# Designing a nanobody against a bacterial ABM domain

The surface this nanobody covers spans several strands of a bacterial ABM domain-containing protein, a long loop and parts of the neighbouring helices. It mixes aromatic, aliphatic and charged side chains. All structures and binding outcomes here are computed predictions, and none is measured in an experiment.

Target sequence: MFLVKRICKTKRENLWEVASLLNKICGEYEDKGRSEATIYISGFSTPAKEYSVTAEWKQESLKPLEFKDVPSQIKSKLSSKLMSMIDFYEIEFHEIVTGEKLAQRNL

Starting nanobody: QVQLVESGGGSVQAGGSLRLSCAASGSNIRSFAMGWYRQAPGKQRELVAAIYPVGYTKYADFVKGRFTISRDNAKNTVYLQMNSLKPEDTAVYYCKAAMDFDGNLEGGDSYWGQGTQVTVSS

Predicted starting complex, target first:
Amino acid sequence: MFLVKRICKTKRENLWEVASLLNKICGEYEDKGRSEATIYISGFSTPAKEYSVTAEWKQESLKPLEFKDVPSQIKSKLSSKLMSMIDFYEIEFHEIVTGEKLAQRNL
Amino acid sequence: QVQLVESGGGSVQAGGSLRLSCAASGSNIRSFAMGWYRQAPGKQRELVAAIYPVGYTKYADFVKGRFTISRDNAKNTVYLQMNSLKPEDTAVYYCKAAMDFDGNLEGGDSYWGQGTQVTVSS
Repeated sequence: MFLVKRICKTKRENLWEVASLLNKICGEYEDKGRSEATIYISGFSTPAKEYSVTAEWKQESLKPLEFKDVPSQIKSKLSSKLMSMIDFYEIEFHEIVTGEKLAQRNL
Repeated sequence: QVQLVESGGGSVQAGGSLRLSCAASGSNIRSFAMGWYRQAPGKQRELVAAIYPVGYTKYADFVKGRFTISRDNAKNTVYLQMNSLKPEDTAVYYCKAAMDFDGNLEGGDSYWGQGTQVTVSS
């Protein structure tokens, strides 16, 4: 089980519009079977060095999923708008620590 | 935002090798799905190879183990090592960067390089 974070760094004035775009993009993937994403804003109401919007979700595997049924026009329009509003893009992968994984390693 | 510059193309005889490079600037490619595409005259652009943020790779069937995609995150560069080249490999080769890491290189917004010519003679 892995936690995936899609991180968008942007200017303060763009934070909520970027969050709205990420929410729409995540909804399209969730309609095709991806786990529900949680979306966070950092720096607007919280202390932070940079302004960012993060979408995070869980998945069983790191292998890419191919969503052949999702219309490319929809993803292209939303992704183009998102990319025009952000300064930097990152994706992070985290392995979720569980009691089972610790026990398997005698911890 | 992201700019991609291909290099390493040229002319070789059949059976030869070339190494293509795609230097990126404006963002770190480690977070992008990166791909090599090719377009021969009169044909549609087609995927050759892809590499995803976690290092998973995908190859078109026509590659048949002859090409290898790799990434050097420290140099912000993607490579295509092309071995056992055939005249059929003659094309313009393009580098692509896409934010859609879920294997949907064609469905998301993306950045393209201007291409590098590869010519393989008999």

Numbering runs sequentially along each chain, without an antibody scheme. Edited residues belong to the binder, and the residues they touch belong to the target. Each design is built on the running best, initially the starting nanobody, and compared with it.

## The strand edge and the rim of the site

In CDR1, Ser27 grazes the target's Phe88 and Tyr89; in CDR3, Gly103 grazes Pro64 and Leu65. Is binding impaired by Ser27 to Tyr with Gly103 to Trp? Yes, the prediction is weaker. No reliable pose emerges, so contacts cannot explain why.

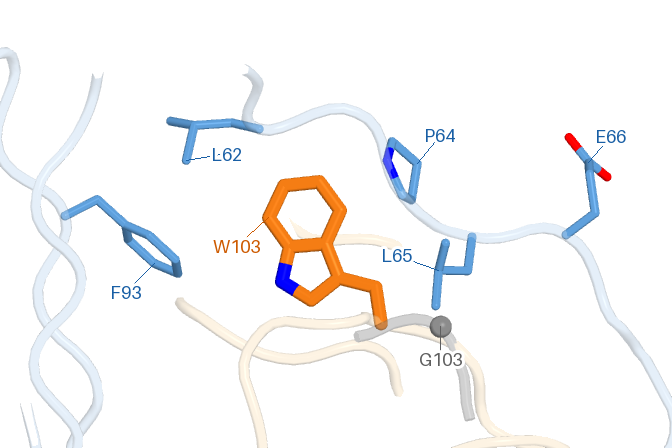
Gly103 to Trp near the target's Pro64 and Leu65, with close-ups showing old side chains gray, new ones orange and target residues blue. These views use one predicted model apiece and draw its polar contacts as dashes; some don't hold up in repeat predictions, and the text doesn't count them.

What is the verdict on Ser27 to Trp with Gly108 to Ala, at a CDR3 position that brushes Ser79? Beneficial, as modelled, and this becomes the running best. Trp27 lies against Met83, Ile86, Asp87 and Tyr89, while Ala108 meets Lys75. Covering that partly greasy patch plausibly helps, though neither edit is tested alone.

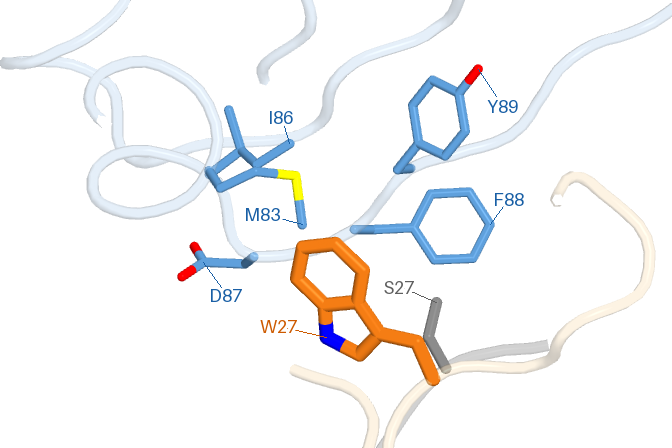
Ser27 to Trp beside the target's Met83, Ile86 and Tyr89.

Phe32 in CDR1 rests on Tyr89. Does the Phe32 to His variant hold on more tightly? Seemingly not; its predicted grip loosens. His32 touches Tyr89 and Ile91, but the pose shifts and the binder's Trp27 leaves Ile86 and Asp87. A polar ring may suit this hydrophobic spot less well.

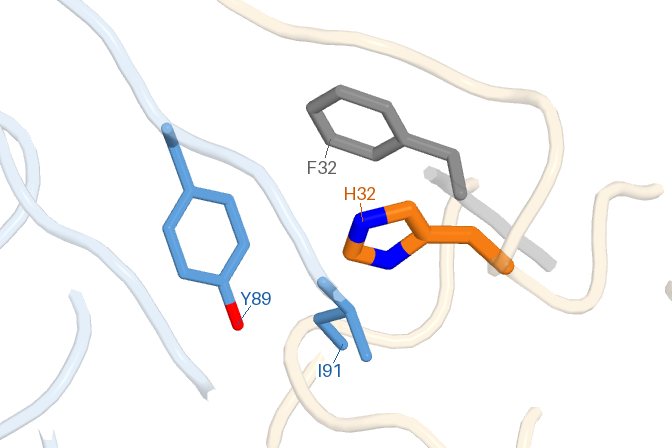
Phe32 to His beside the target's Tyr89 and Ile91.

In CDR3, Asn104 touches Val70 and Tyr111 touches Met83. True or false: Asn104 to Gly with Tyr111 to Glu changes binding very little. False; predicted binding improves, and both edits are kept. Neither new residue makes a lasting contact, so the contacts leave this gain unexplained.

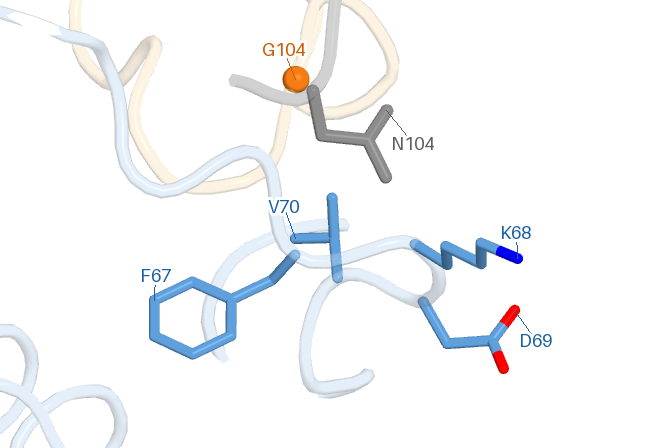
Asn104 to Gly near the target's Phe67 and Val70.

Trp27 covers the patch around Met83, while neighbouring Asn28 has no regular partner. True or false: with Trp27 to Ser and Asn28 to Asp, the binder falls behind the running best. True, it is predicted to bind far less well. Both new residues only skim Phe88, and the binder's Arg30 loses its salt bridge to Glu90. The lost packing apparently goes uncompensated here.

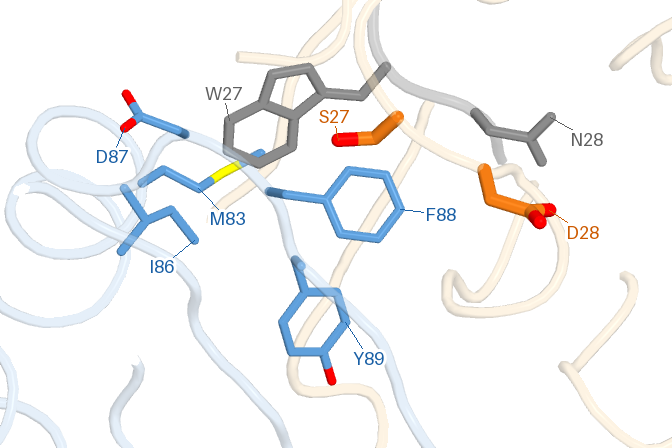
Trp27 to Ser and Asn28 to Asp beside the target's Met83, Phe88 and Tyr89.

Ser31 in CDR1 lies along Tyr89, Glu90 and Ile91, hydrogen bonding to the Ile91 backbone. Is binding impaired by Ser31 to Gly with Asn28 to Asp? Yes, according to the prediction. The pose moves and Asp28 reaches Phe88, but Gly31 hardly meets Ile91. The new contact may not repay those surrendered.

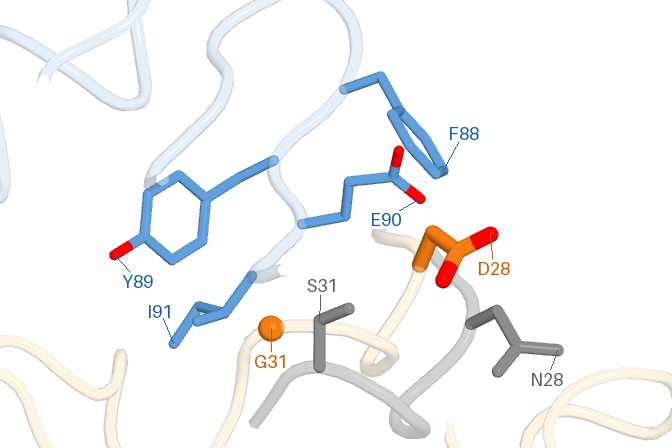
Ser31 to Gly and Asn28 to Asp along the target's Phe88 to Ile91.

## The long loop and its neighbours

Pro53 in CDR2 touches Ile91. Asp102 in CDR3 forms a salt bridge with Arg34 and backbone hydrogen bonds with Glu66 and Phe67. What is the verdict on Pro53 to Ile with Asp102 to Phe? Strongly detrimental, in the model. Ile53 still touches Ile91, whereas Phe102 leans on Arg34 and Leu65 without those polar bonds, the likelier source of harm.

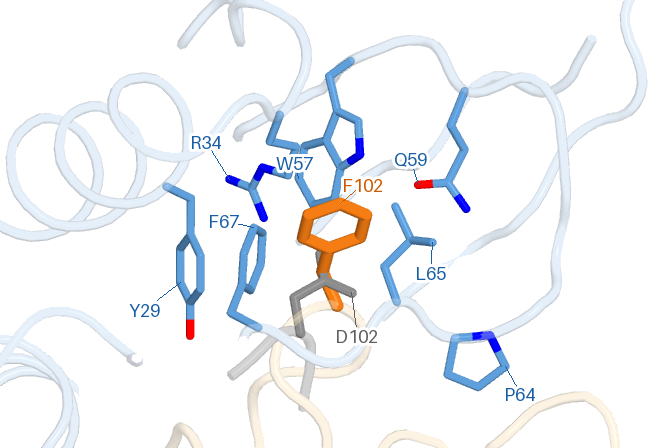
Asp102 to Phe near the target's Arg34, Leu65 and Phe67.

Tyr56 in CDR2 sits against Lys63 and Pro64. Does the Tyr56 to Asp variant hold on more tightly? Seemingly not; its computed grip stays similar, and the edit is not kept. Asp56 still touches Pro64, suggesting that the ring is dispensable.

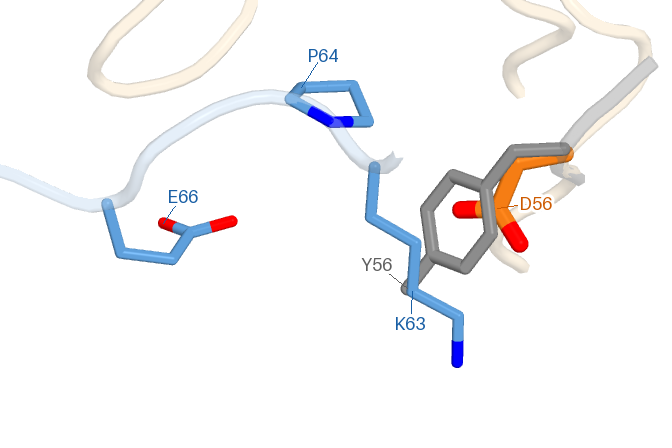
Tyr56 to Asp beside the target's Lys63 and Pro64.

## CDR1 along the strand

Trp27 and Phe32 both contact Met83 and Tyr89. True or false: Trp27 to Thr with Phe32 to Arg changes binding very little. False; predicted binding deteriorates sharply. Thr27 hydrogen bonds to the Tyr89 backbone and Arg32 touches Tyr89, but both leave Met83. Losing two aromatic rings at once probably costs too much packing.

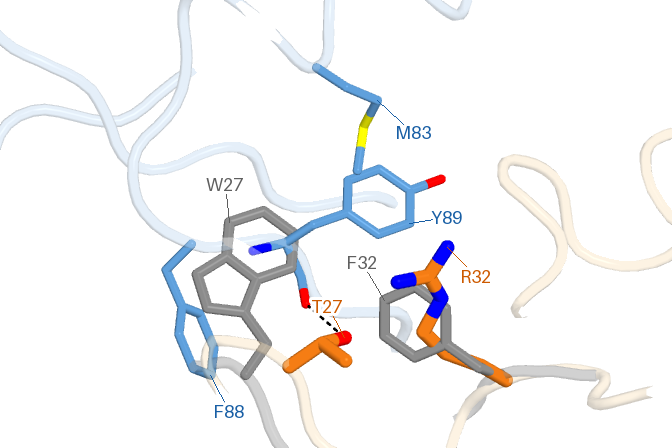
Trp27 to Thr and Phe32 to Arg near the target's Met83 and Tyr89, with the old binder laid onto the new pose.

Trp27 still covers its patch, Asn28 is free, and Ser31 bonds to Ile91. True or false: with Trp27 to Ser, Asn28 to Asp and Ser31 to Gly, the binder falls behind. False; it is predicted to bind better, and all three edits carry forward.

The pose shifts. Ser27 and Gly31 make only glancing contact, but the binder's Gly26 and Asp28 now form backbone hydrogen bonds with Tyr89, and its Gln1 does so with Asp87. Asp28 also packs on Phe88, despite the like charge of nearby Glu90. Both pairs tried from this trio fare poorly, so the edits seem interdependent: small residues at both 27 and 31 may let the loop settle along the strand.

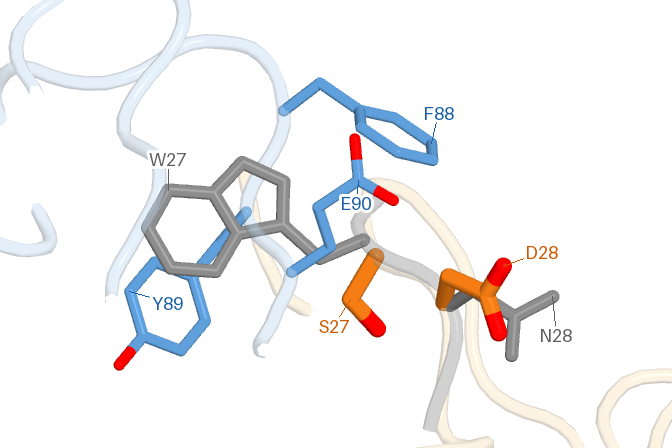
Trp27 to Ser and Asn28 to Asp beside the target's Phe88, Tyr89 and Glu90, with the old binder laid onto the new pose.

Asp28 now touches Phe88 and bonds to Tyr89, close to Glu90. Is binding impaired by Asp28 to Ile? Yes, severely, in the prediction. Ile28 keeps Phe88 but loses the backbone bond, and CDR3 loses contacts with the target's Arg6. Loop geometry may matter more here than relieving charge repulsion.

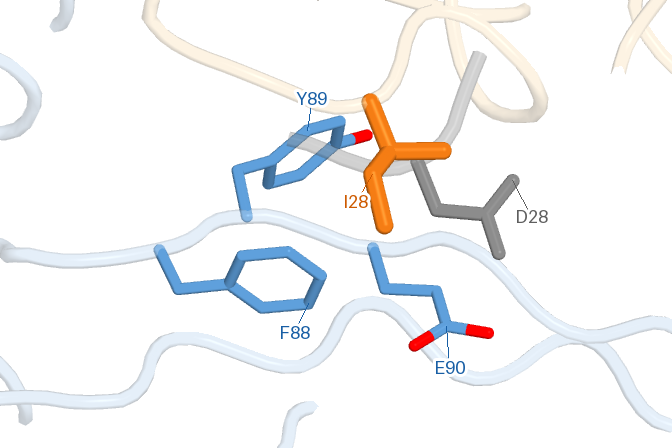
Asp28 to Ile beside the target's Phe88, Tyr89 and Glu90.

## CDR3 and the flanking loops

Asp100 in CDR3 forms salt bridges with Arg6 and Arg34, while Gly103 grazes Tyr29 and Phe67. What is the verdict on Asp100 to Ser with Gly103 to Tyr? Highly detrimental, as computed. Ser100 hydrogen bonds to Tyr29, and Tyr103 packs against Tyr29 and Phe67. These gains probably cannot replace a negative charge shared between two arginines.

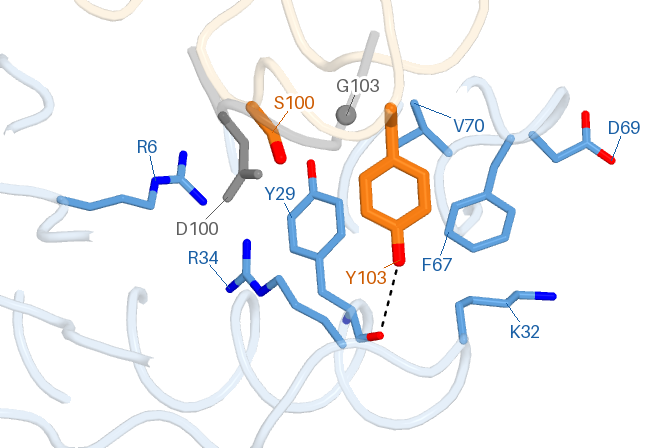
Asp100 to Ser and Gly103 to Tyr near the target's Arg6, Tyr29, Arg34 and Phe67.

Gly31 and Gly103 touch little, whereas Met99 in CDR3 packs on Met83 and Tyr89 and bonds through its backbone to Arg6 and Tyr89. Does a variant with Gly31 to Ser, Met99 to Ala and Gly103 to Trp hold on more tightly? Seemingly not; its predicted grip loosens greatly. Ser31 regains its old contacts and Trp103 spreads across Tyr29, Phe67 and their neighbours. However, Ala99 leaves Met83 and Arg6, the pose shifts, and the binder's Gly26 parts from Tyr89. No single edit can be blamed.

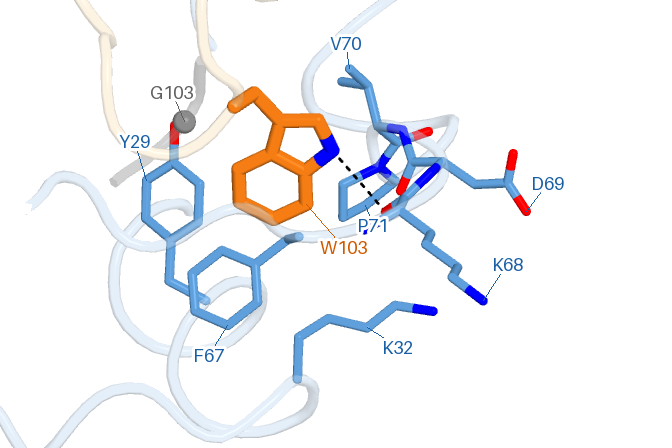
Gly103 to Trp among the target's Tyr29, Phe67, Val70 and Pro71.

Asp102 now pairs with Arg34 and hydrogen bonds to Trp57, Gln59 and the backbone from Leu65 to Phe67. Asp109, also in CDR3, pairs with Arg6 and bonds to Tyr29 and Ser79. True or false: Asp102 to His with Asp109 to Asn changes binding very little. False; predicted binding drops steeply. No trustworthy pose results, so blaming the two lost charges remains an inference.

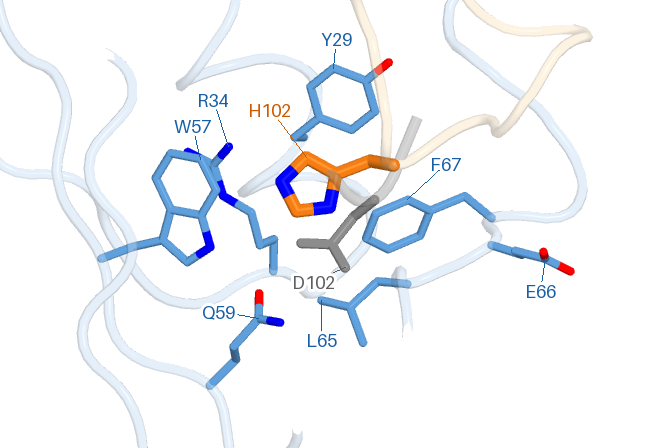
Asp102 to His near the target's Arg34, Trp57 and Gln59.

Back in CDR1, Asp28 lies against Phe88 and Tyr89, and Phe32 against Tyr89 and Ile91. True or false: with Asp28 to Trp and Phe32 to Tyr, the binder falls behind. True, by a wide predicted margin. Trp28 touches Phe88 and Tyr32 touches Tyr89, but the backbone bonds from positions 26 and 28 vanish. Added bulk may push the loop off the strand.

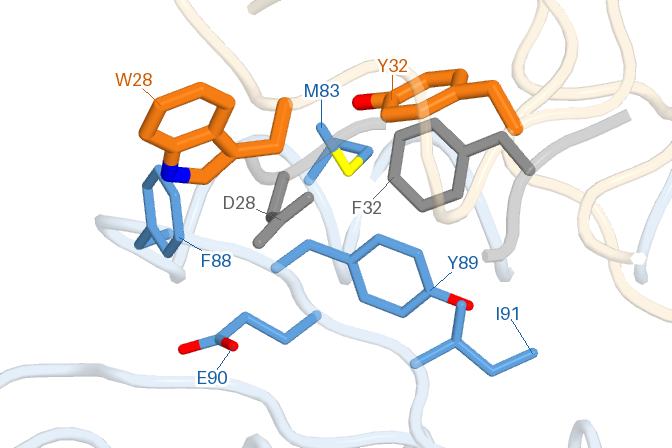
Asp28 to Trp and Phe32 to Tyr beside the target's Phe88, Tyr89 and Ile91.

Tyr52 in CDR2 rests on Pro64, and Asp102 holds its polar network. Is binding impaired by Tyr52 to Phe with Asp102 to Ser? Yes, heavily, as modelled. Phe52 preserves the Pro64 contact. Ser102 touches Tyr29 and hydrogen bonds to Arg34 but abandons the rest of the network, making it the stronger suspect.

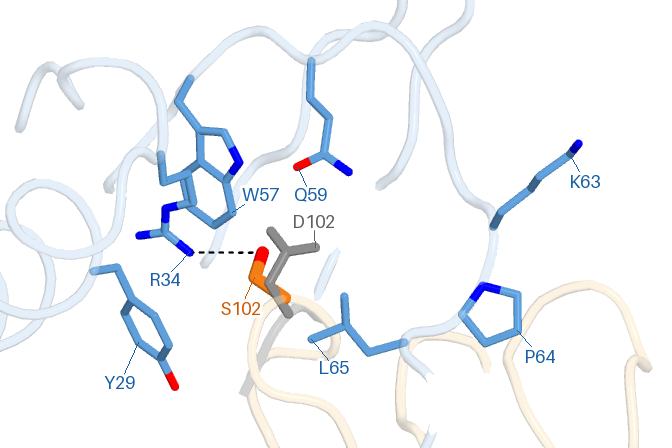
Asp102 to Ser near the target's Tyr29, Arg34 and Gln59.

Ser27 in CDR1 only skims Phe88 and Tyr89. What is the verdict on Ser27 to Gly? Beneficial, by prediction, and it becomes the running best. Gly27 touches just as little, but the binder's Gln1 gains Met83 while losing its Asp87 bond, and Phe32 gains Glu90. Glycine's flexibility may ease the loop's fit.

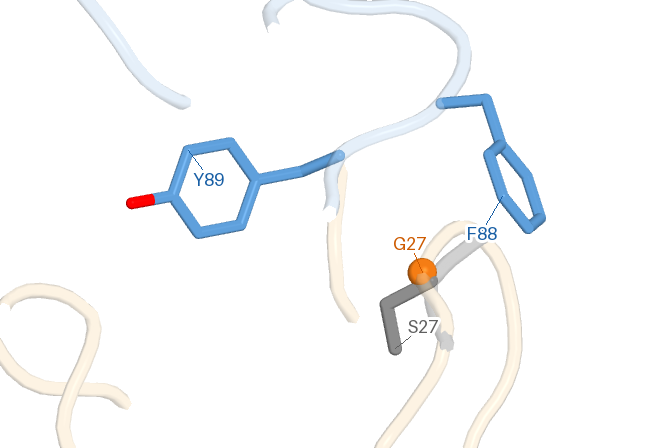
Ser27 to Gly beside the target's Phe88 and Tyr89.

Asp102 still links Arg34, Trp57, Gln59 and the long loop. Does the Asp102 to Asn variant hold on more tightly? Seemingly not; its computed grip weakens. Asn102 retains the packing and the bonds to Gln59 and Glu66, but loses the salt bridge and the other hydrogen bonds. Since the shape barely changes, this lone edit suggests that the charge matters.

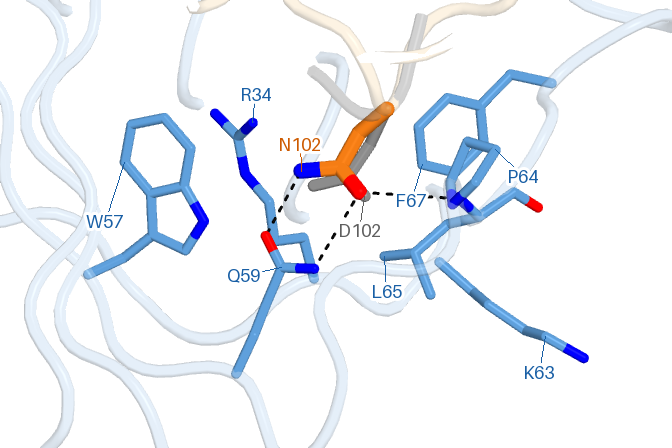
Asp102 to Asn near the target's Arg34, Trp57 and Gln59.

Next to Asp102 and its network, Phe101 nestles among Gln59, Leu62, Lys63, Pro64 and Phe93. True or false: Phe101 to Ile with Asp102 to Gly changes binding very little. False; predicted binding deteriorates badly. Ile101 reaches only Phe93, and Gly102 scarcely touches its former partners. Both losses probably contribute.

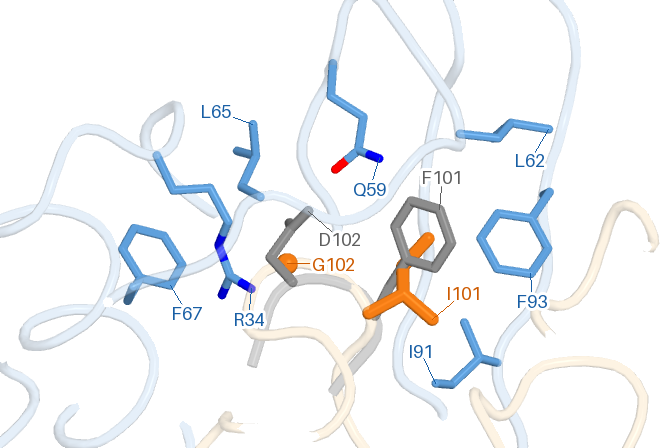
Asp102 to Gly and Phe101 to Ile near the target's Arg34, Leu62 and Phe93.

## The whole interface

The best design overall is the Ser27 to Gly variant, predicted to bind far better than the start, with a confidently modelled interface. It differs from the start at Gly27, Asp28, Gly31, Gly104, Ala108 and Glu111.

Final nanobody: QVQLVESGGGSVQAGGSLRLSCAASGGDIRGFAMGWYRQAPGKQRELVAAIYPVGYTKYADFVKGRFTISRDNAKNTVYLQMNSLKPEDTAVYYCKAAMDFDGGLEGADSEWGQGTQVTVSS

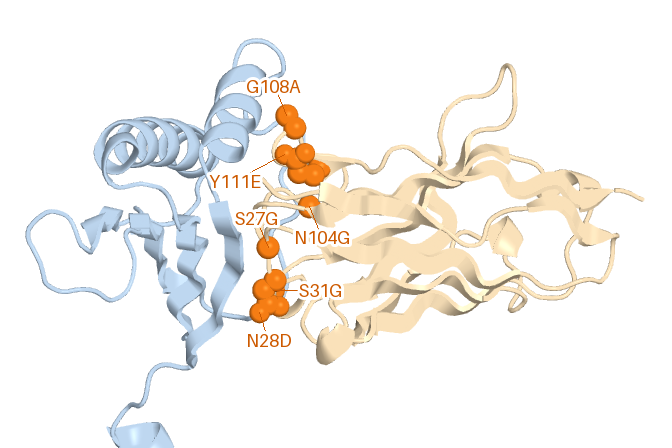
The final complex, with the target pale blue, the binder pale orange and side chains that differ from the start as orange spheres.

The predictions favor acidic CDR3 residues facing the target's Arg6 and Arg34: Asp100, Asp109 and, with the most direct support, Asp102. They favor hydrophobic packing beside these, with Phe101 between the target's long loop and Phe93, Met99 on Met83 and Tyr89, and Phe32 on Tyr89 and Ile91.

Along the target's strand at Tyr89, they favor a CDR1 that pairs backbone to backbone, with Asp28 and glycines at 27 and 31 working together. Binder position 56 appears tolerant. The changes to avoid are neutralizing the CDR3 aspartates, placing large hydrophobic residues at 28 and making position 32 more polar. Large aromatics at 103 also look unpromising, though they are only tried alongside other edits.